An arginine on one of the target's strands, lying against the starting binder's only tryptophan, was the landmark of a highly charged site built from strands and loops. The target was a cyclic nucleotide-binding domain-containing protein from Halobacteria, and the binder was a 93-residue minibinder that faced it with helices 1 and 3.

Target sequence: MYSIANLQNVDTRELDGEAPTLLQTAAELESERMRPTVWHYKKGEENAYHRQDQQEELYVVLEGTVDVTIERDDQRDVVELTAEDVLLVPPESWRQLRAVEESRVLVVGAPNVADDGILEE

Starting binder: NEAEKAALEAEFDRLDAQSEVVRKQLIDAQKELDALNGPGEVNPKTKEEKERIKADPEIQRRIAELKALIARLFAELRRLWARMLAILRELAQ

The two are predicted to dock like this:
């Protein structure tokens, strides 16, 4: 059966530090095969530099502008994404988002695996 | 205290402007590197072109220079962003 969520009403989770706020969209939708989340960034907030263990991730900028640091060979590229830009990241690629301005980003991971992130040592 | 908050906000704005300059320099260097050596969507190269580039010592020297520049600019950008993030923490207290 289908489900509907309004992002204004989805429970939020604040991470430690100046990390972005998670809108717990997958929990609200009770999704089974994919894990949709929305992240709200204040200007300058960033995720940790990380990769995923299993999940391919789709990123869609809903509002604002983010810089994405993405591993490429022996360097880290910085790519600017703004509203309506879409990015696909395979699980093994290292990435980090940082908000250039207040931003919202939809992230959809598949398969649906919680806590799939792997941090750099 | 309002004076300390204003000083932090001013420092954040200065770092933001400086980081924007560095970020543009970094992106420009990345574009030049992609034009010379990247598999970029905008400028795909044939196998023959790739072999010619690999064999050209002037192009290889420029590639090495760009990689070094990108590394320096990225490190500077991370330093600026880290200072900005630290200011955000201070303002949140």
């Amino acid at each position: 059966m289908y489900s509907i969520a309004n992002l204004q009403n989805v429970d939020t989770r604040e991470l430690d530090g100046e990390a972005p706020t998670l809108l717990q969209t997958a929990a609200e939708l009770e999704s089974e095969r994919m894990r949709p989340t929305v992240w709200h960034y204040k200007k300058g907030e960033e995720n940790a530099y990380h990769r995923q263990d299993q999940q391919e991730e789709l990123y869609v900028v809903l509002e604002g502008t983010v810089d994405v640091t993405i591993e490429r060979d022996d360097q880290r590229d910085v790519v600017e994404l703004t509203a309506e830009d879409v990015l696909l990241v395979p699980p093994e690629s290292w990435r980090q988002l940082r908000a250039v301005e207040e931003s919202r980003v939809l992230v959809v991971g598949a398969p649906n695996v919680a806590d799939d992130g792997i941090l750099e040592e | 205290n309002e004076a300390e908050k204003a000083a932090l906000e001013a420092e954040f704005d200065r770092l933001d402007a400086q980081s924007e300059v560095v970020r543009k320099q970094l992106i420009d260097a990345q574009k030049e590197l992609d034009a010379l050596n990247g598999p970029g969507e905008v400028n795909p190269k044939t196998k023959e072109e790739k072999e010619r580039i690999k064999a050209d010592p002037e192009i290889q020297r420029r590639i090495a220079e760009l990689k070094a520049l990108i590394a320096r600019l990225f490190a500077e950008l991370r330093r600026l962003w880290a200072r900005m993030l630290a200011i955000l923490r201070e303002l949140a207290q």

All structures and all gains or losses in binding were computed, and none was checked by experiment. Each mutant was made from the best design so far, the incumbent, and compared with it.

## Mutant 1: L85R

Given L85R, the binder was predicted to bind far worse. Leu85, on helix 3, had rested against the target's Glu18 and Glu46. Arginine might seem a natural partner for two glutamates, but the mutant could not be placed reliably, suggesting that the leucine's value lay in packing against their nonpolar stems.

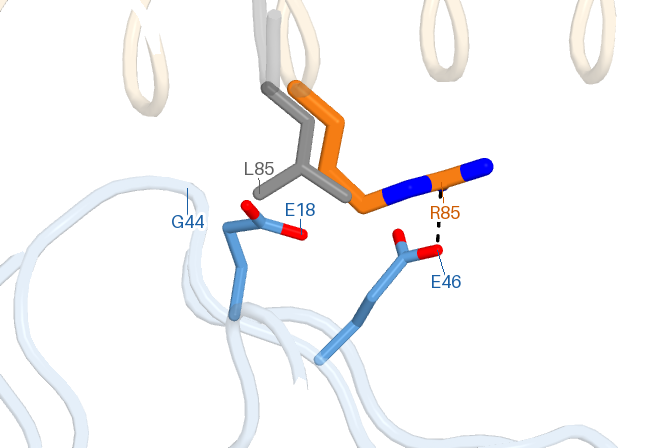
L85R beside target Glu18, Gly44 and Glu46, with the old side chain in gray, the new one in orange and target residues in blue. Dashes in these pictures mark polar contacts in a single prediction; some don't hold up in repeat predictions, and the text doesn't count them.

## Mutant 2: L85N

The L85N mutant was expected to bind more weakly than the incumbent. It too gave no dependable structure of the complex. A small, neutral amide apparently could not stand in for leucine's hydrophobic surface against target Glu18 and Glu46 either.

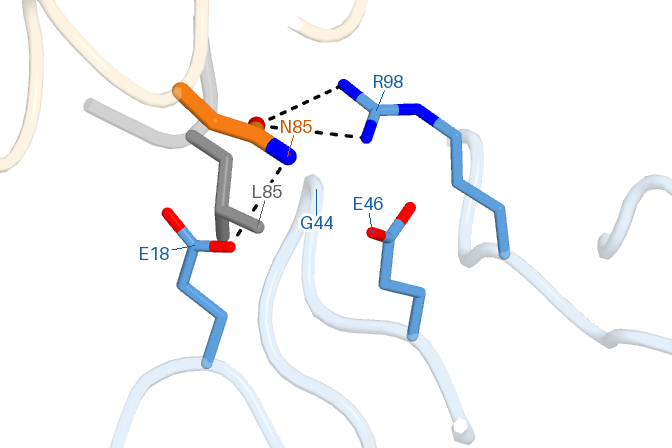
L85N with target Glu18, Gly44, Glu46 and Arg98.

## Mutant 3: R23A

R23A weakened predicted affinity. Arg23, on binder helix 1, had formed salt bridges with the target's Asp67 and Glu80. Alanine has neither the charge nor the reach for these, which may be why its docking was uncertain.

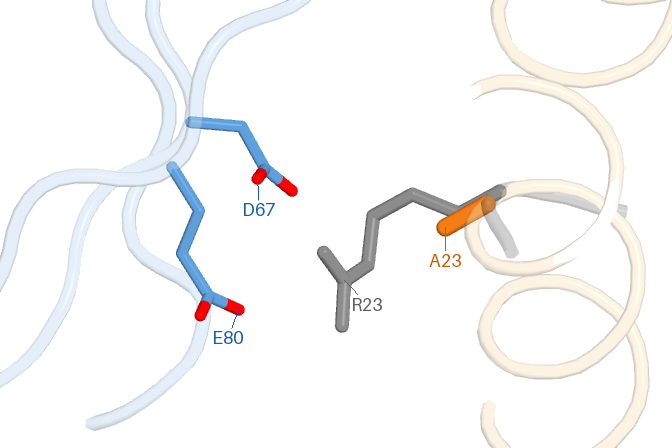
R23A overlaid on the earlier complex, with target Asp67 and Glu80.

## Mutant 4: R23K

For R23K, the computed verdict was strongly favorable. Lysine kept both salt bridges and also packed against target Asp67 and Val78. Its slimmer, flexible end probably let the chain settle onto the strands while still delivering a positive charge. This mutant became the incumbent.

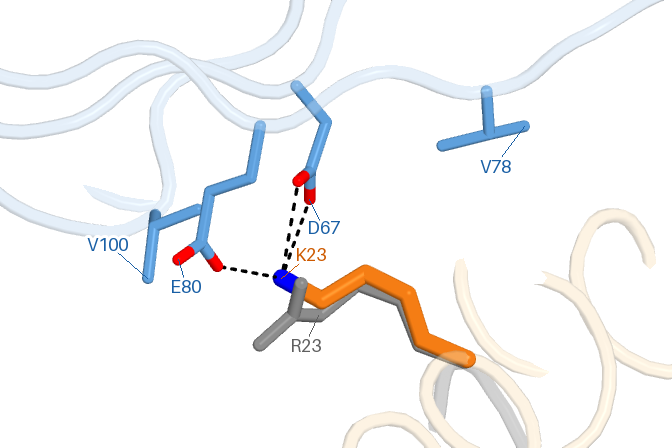
R23K with target Asp67, Val78, Glu80 and Val100.

## Mutant 5: N37D, P39F, R89M

In the model, N37D, P39F and R89M together strengthened the interface. Binder position 37, on helix 1, made no lasting contact before or after. In the following loop, Phe39 reached target Arg72, whereas proline had had no steady partner. On helix 3, Met89 lay against target Glu18 as arginine had, and the binder's Leu88 gained contact with that glutamate. An aromatic ring suits arginine's flat, charged end, but no single replacement could be credited. All three were carried forward.

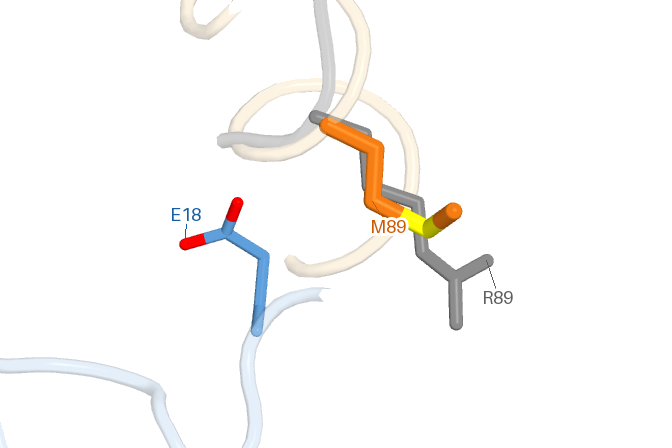
R89M beside target Glu18.

## Mutant 6: K67Y, R78T, M84Q

With K67Y, R78T and M84Q in helix 3, modelled engagement of the target was far worse than the incumbent's. The binder's Lys67 had paired with target Asp74, its Arg78 had paired with target Glu46 and hydrogen-bonded to Gln96, and its Met84 had grazed target Arg98. No convincing complex emerged. Removing two salt bridges was a plausible cause, though the three replacements were not separated.

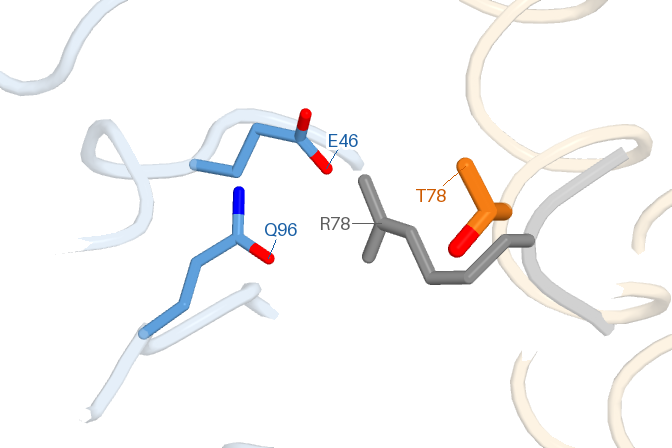
R78T overlaid on the earlier complex, with target Glu46 and Gln96.

## Mutant 7: F12R, D16S, I70L

A binder given F12R, D16S and I70L was predicted to bind much worse. On helix 1, Phe12 and Asp16 had held target Lys43 by packing and a salt bridge, while Ile70 on helix 3 had brushed target Gln75. The binder docked differently, and none of the new residues found a steady partner. Putting a positive charge near that lysine while removing a negative one may have undone this end of the interface.

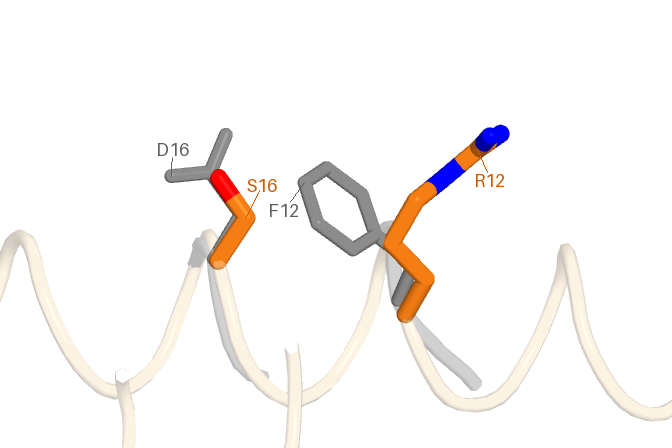
D16S and F12R, with the old and new binders superimposed.

## Mutant 8: F12I, D34L, F39Y

The mutant carrying F12I, D34L and F39Y was expected to bind far more weakly. Ile12 lost the contact with target Lys43. At target Arg72, the salt bridge from binder Asp34 gave way to a faint leucine contact, and Tyr39 did not keep phenylalanine's packing. The binder shifted, and its Leu88 left target Glu18. Both ends of helix 1 seemed to have loosened, with each replacement's share unknown.

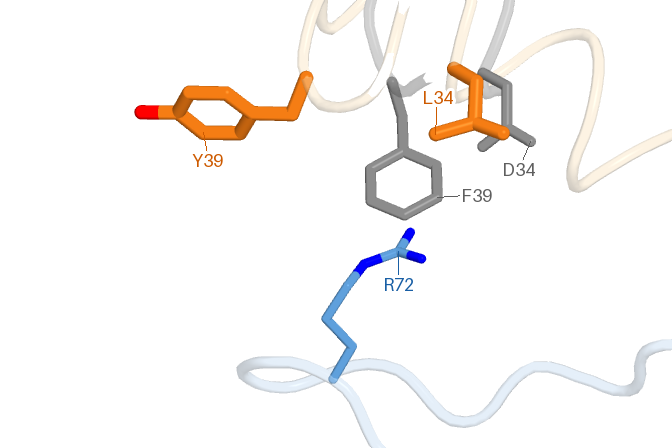
F39Y and D34L with target Arg72.

## Mutant 9: L88E

L88E lowered computed affinity. Leu88 had nestled against target Glu18 and Gly44, whereas glutamate only skimmed target Lys43, and the binder's Leu85 lost its contact with target Glu46. Another negative charge probably sat poorly among these glutamate-rich loops and could not supply leucine's fit.

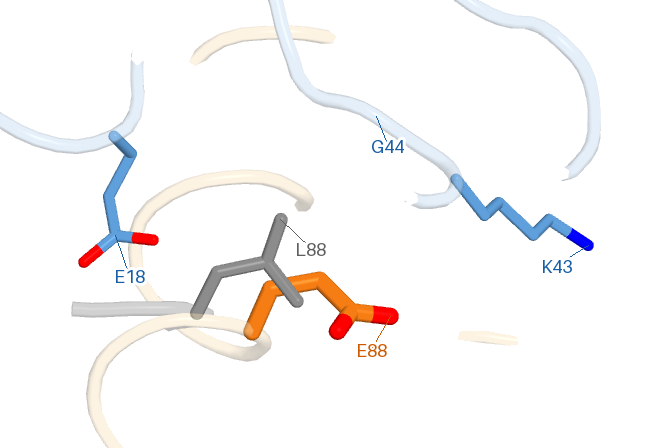
L88E with target Glu18, Lys43 and Gly44.

## Mutant 10: W81I

The predicted verdict on W81I was strongly unfavorable. Trp81, on helix 3, had lain across target Asp67 and Arg98, and without it the binder had no well-defined placement. Isoleucine is hydrophobic but lacks the broad aromatic face that likely suited the arginine.

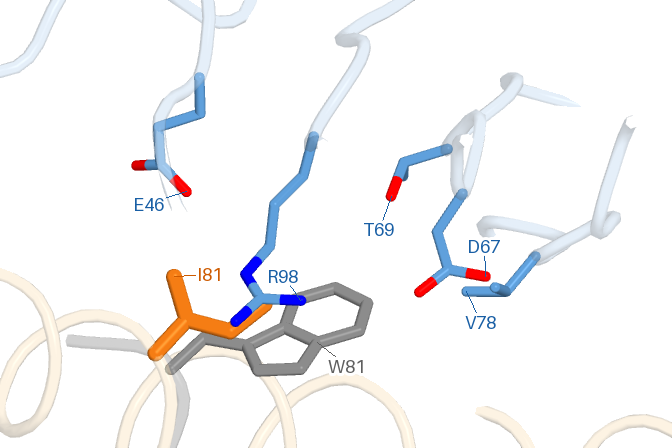
W81I overlaid on the earlier complex, with target residues including Asp67, Thr69 and Arg98.

## Mutant 11: W81H, L88Q, M89R

Modelling indicated that W81H, L88Q and M89R greatly weakened the interface. The original residues had covered target Asp67, Arg98, Glu18 and Gly44, and their more polar successors yielded no trustworthy complex. Losing tryptophan might have been enough, given W81I, but histidine was not tested alone.

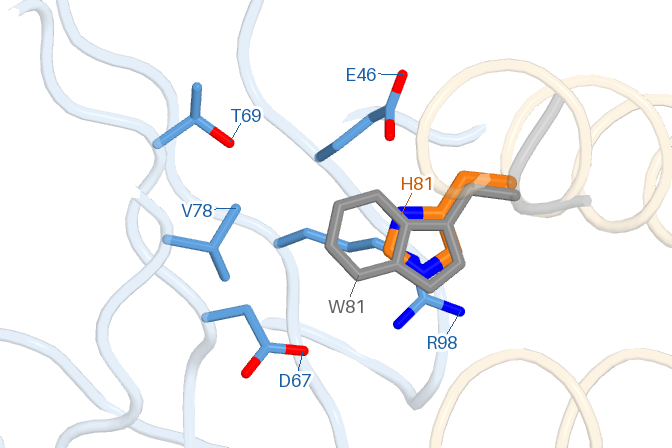
W81H overlaid on the earlier complex, with target residues including Asp67, Val78 and Arg98.

## Mutant 12: M84R

With M84R in place, predicted binding fell far below the incumbent's. Met84 had only just reached target Arg98. The new arginine made no stable contact, and the binder adopted another orientation. So slight an original contact did not explain the loss, although repulsion between the two arginines was a possibility.

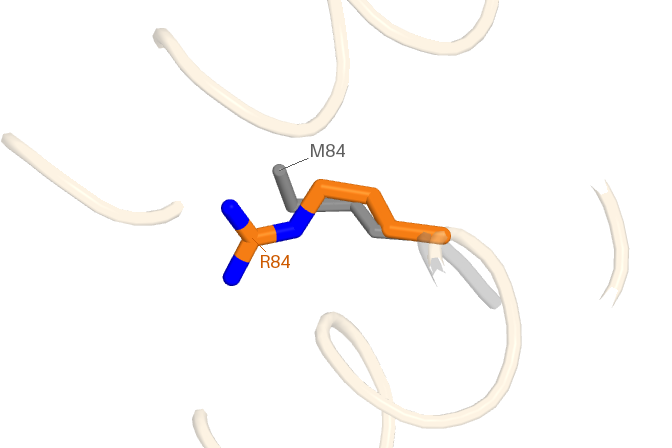
M84R, with the old and new binders superimposed.

## Mutant 13: L33R

Given L33R, the binder was predicted to bind better. Leu33, on helix 1, had made only glancing contact with target Arg72 and Gln75. Arginine formed a salt bridge with target Asp77 and a hydrogen bond with Gln75. That glutamine also gained packing from binder Lys67 and Ile70, and a backbone hydrogen bond with Lys67. These additions apparently outweighed the nearby like charge of target Arg72, and the mutant became the incumbent.

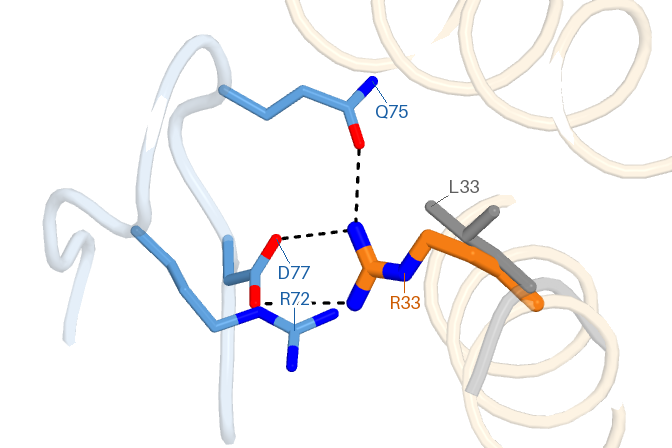
L33R with target Arg72, Gln75 and Asp77.

## Mutant 14: D16W, E20N, R33H

The combination of D16W, E20N and R33H was expected to bind far less tightly. Replacing binder Glu20 removed a negative charge near target Asp67 and Glu80, but the salt bridges to target Lys43 and Asp77 also disappeared, and His33 merely brushed target Ala114. The binder slid, parting its Phe12 from target Lys43 and its Lys67 from target Gln75. Any relief from repulsion was presumably swamped by these losses.

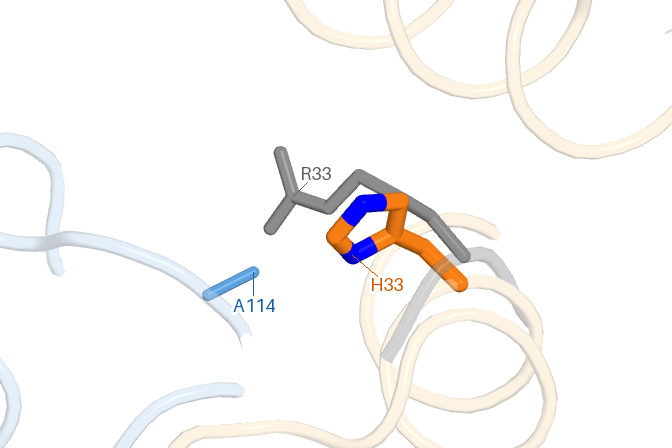
R33H with target Ala114, the two binders superimposed.

## Mutant 15: D16E, F39V, L85V

Together, D16E, F39V and L85V reduced predicted affinity. Glu16 kept the salt bridge to target Lys43, and Val39 still met target Arg72. Val85, however, scarcely reached target Glu18 and Gly44, and the binder's Leu88 lost its packing on both. The contacts pointed to valine being too short at position 85, though that replacement was not isolated.

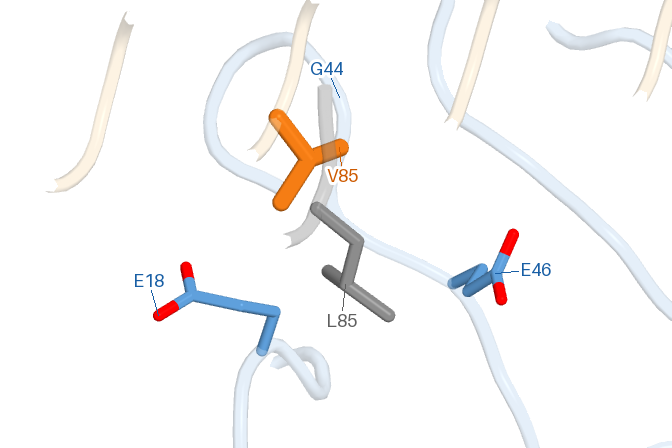
L85V with target Glu18, Gly44 and Glu46.

## Mutant 16: L88Y

For L88Y, the modelled verdict was unfavorable. Tyrosine retained leucine's packing against target Glu18 but not against Gly44, and binder Leu85 again came away from target Glu46. Taken with L88E, this suggested that a compact aliphatic side chain fitted these loops best.

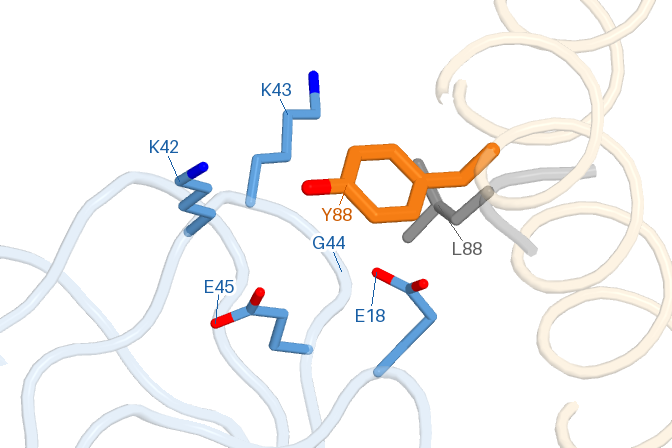
L88Y with target Glu18 and the stretch from Lys42 to Glu45.

## Mutant 17: Q30M

According to the model, Q30M severely weakened the interface. Gln30, on binder helix 1, had leaned on target Asp77 and hydrogen-bonded to the backbone of Val78. The mutant docked differently, with its methionine against target Ala27 and Glu30. Methionine is similar in length but has no amide, so the backbone hydrogen bond had probably helped hold the helix in register.

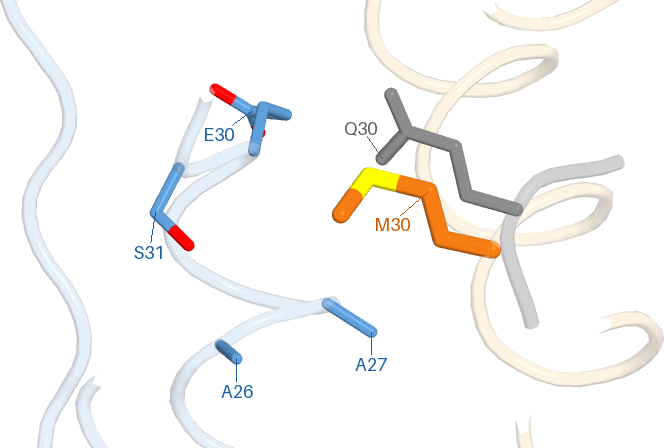
Q30M with target Ala26, Ala27, Glu30 and Ser31, the two binders superimposed.

## The resulting design

The best design was mutant 13, which carried R23K, L33R, N37D, P39F and R89M and was predicted to bind far better than the start. In its model, binder Asp37, initially without a partner, formed a salt bridge with target Arg72.

Final binder: NEAEKAALEAEFDRLDAQSEVVKKQLIDAQKERDALDGFGEVNPKTKEEKERIKADPEIQRRIAELKALIARLFAELRRLWARMLAILMELAQ

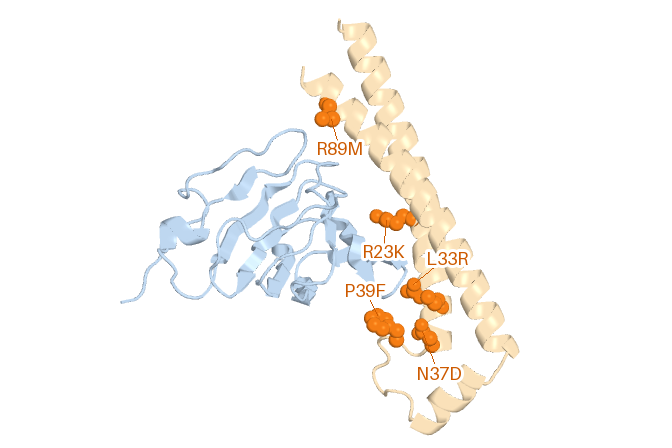
The whole final complex, with the target in pale blue, the binder in pale orange and side chains that differ from the start as orange spheres.

## What the predictions favored

Along binder helix 1, the predictions favored well-matched polar side chains: lysine at 23 for target Asp67 and Glu80, glutamine at 30 for the backbone of target Val78, and arginine at 33 for target Gln75 and Asp77. At either end, a basic target residue was met by an aromatic ring and negative charge, with binder Phe12 and Asp16 at target Lys43, and binder Asp34, Asp37 and Phe39 at target Arg72. Those positions were changed only in combination, as were binder Lys67 and Arg78, which paired with target Asp74 and Glu46.

Along helix 3, they favored nonpolar packing of the proper shape: tryptophan at 81 against target Asp67 and Arg98, and leucines at 85 and 88 against the target loops bearing Glu18, Gly44 and Glu46. Binder Leu26 and Phe74 covered target Val78 but were never varied.

They disfavored polar or charged replacements for the leucines at 85 and 88, a bulky ring at 88, arginine at 84, and loss of the long cation at 23, the amide at 30 or the indole at 81. Despite the site's many acids, an added positive charge helped predicted binding where it replaced a marginal contact and gained specific partners, as at 33, and hurt where it displaced established packing, as at 85.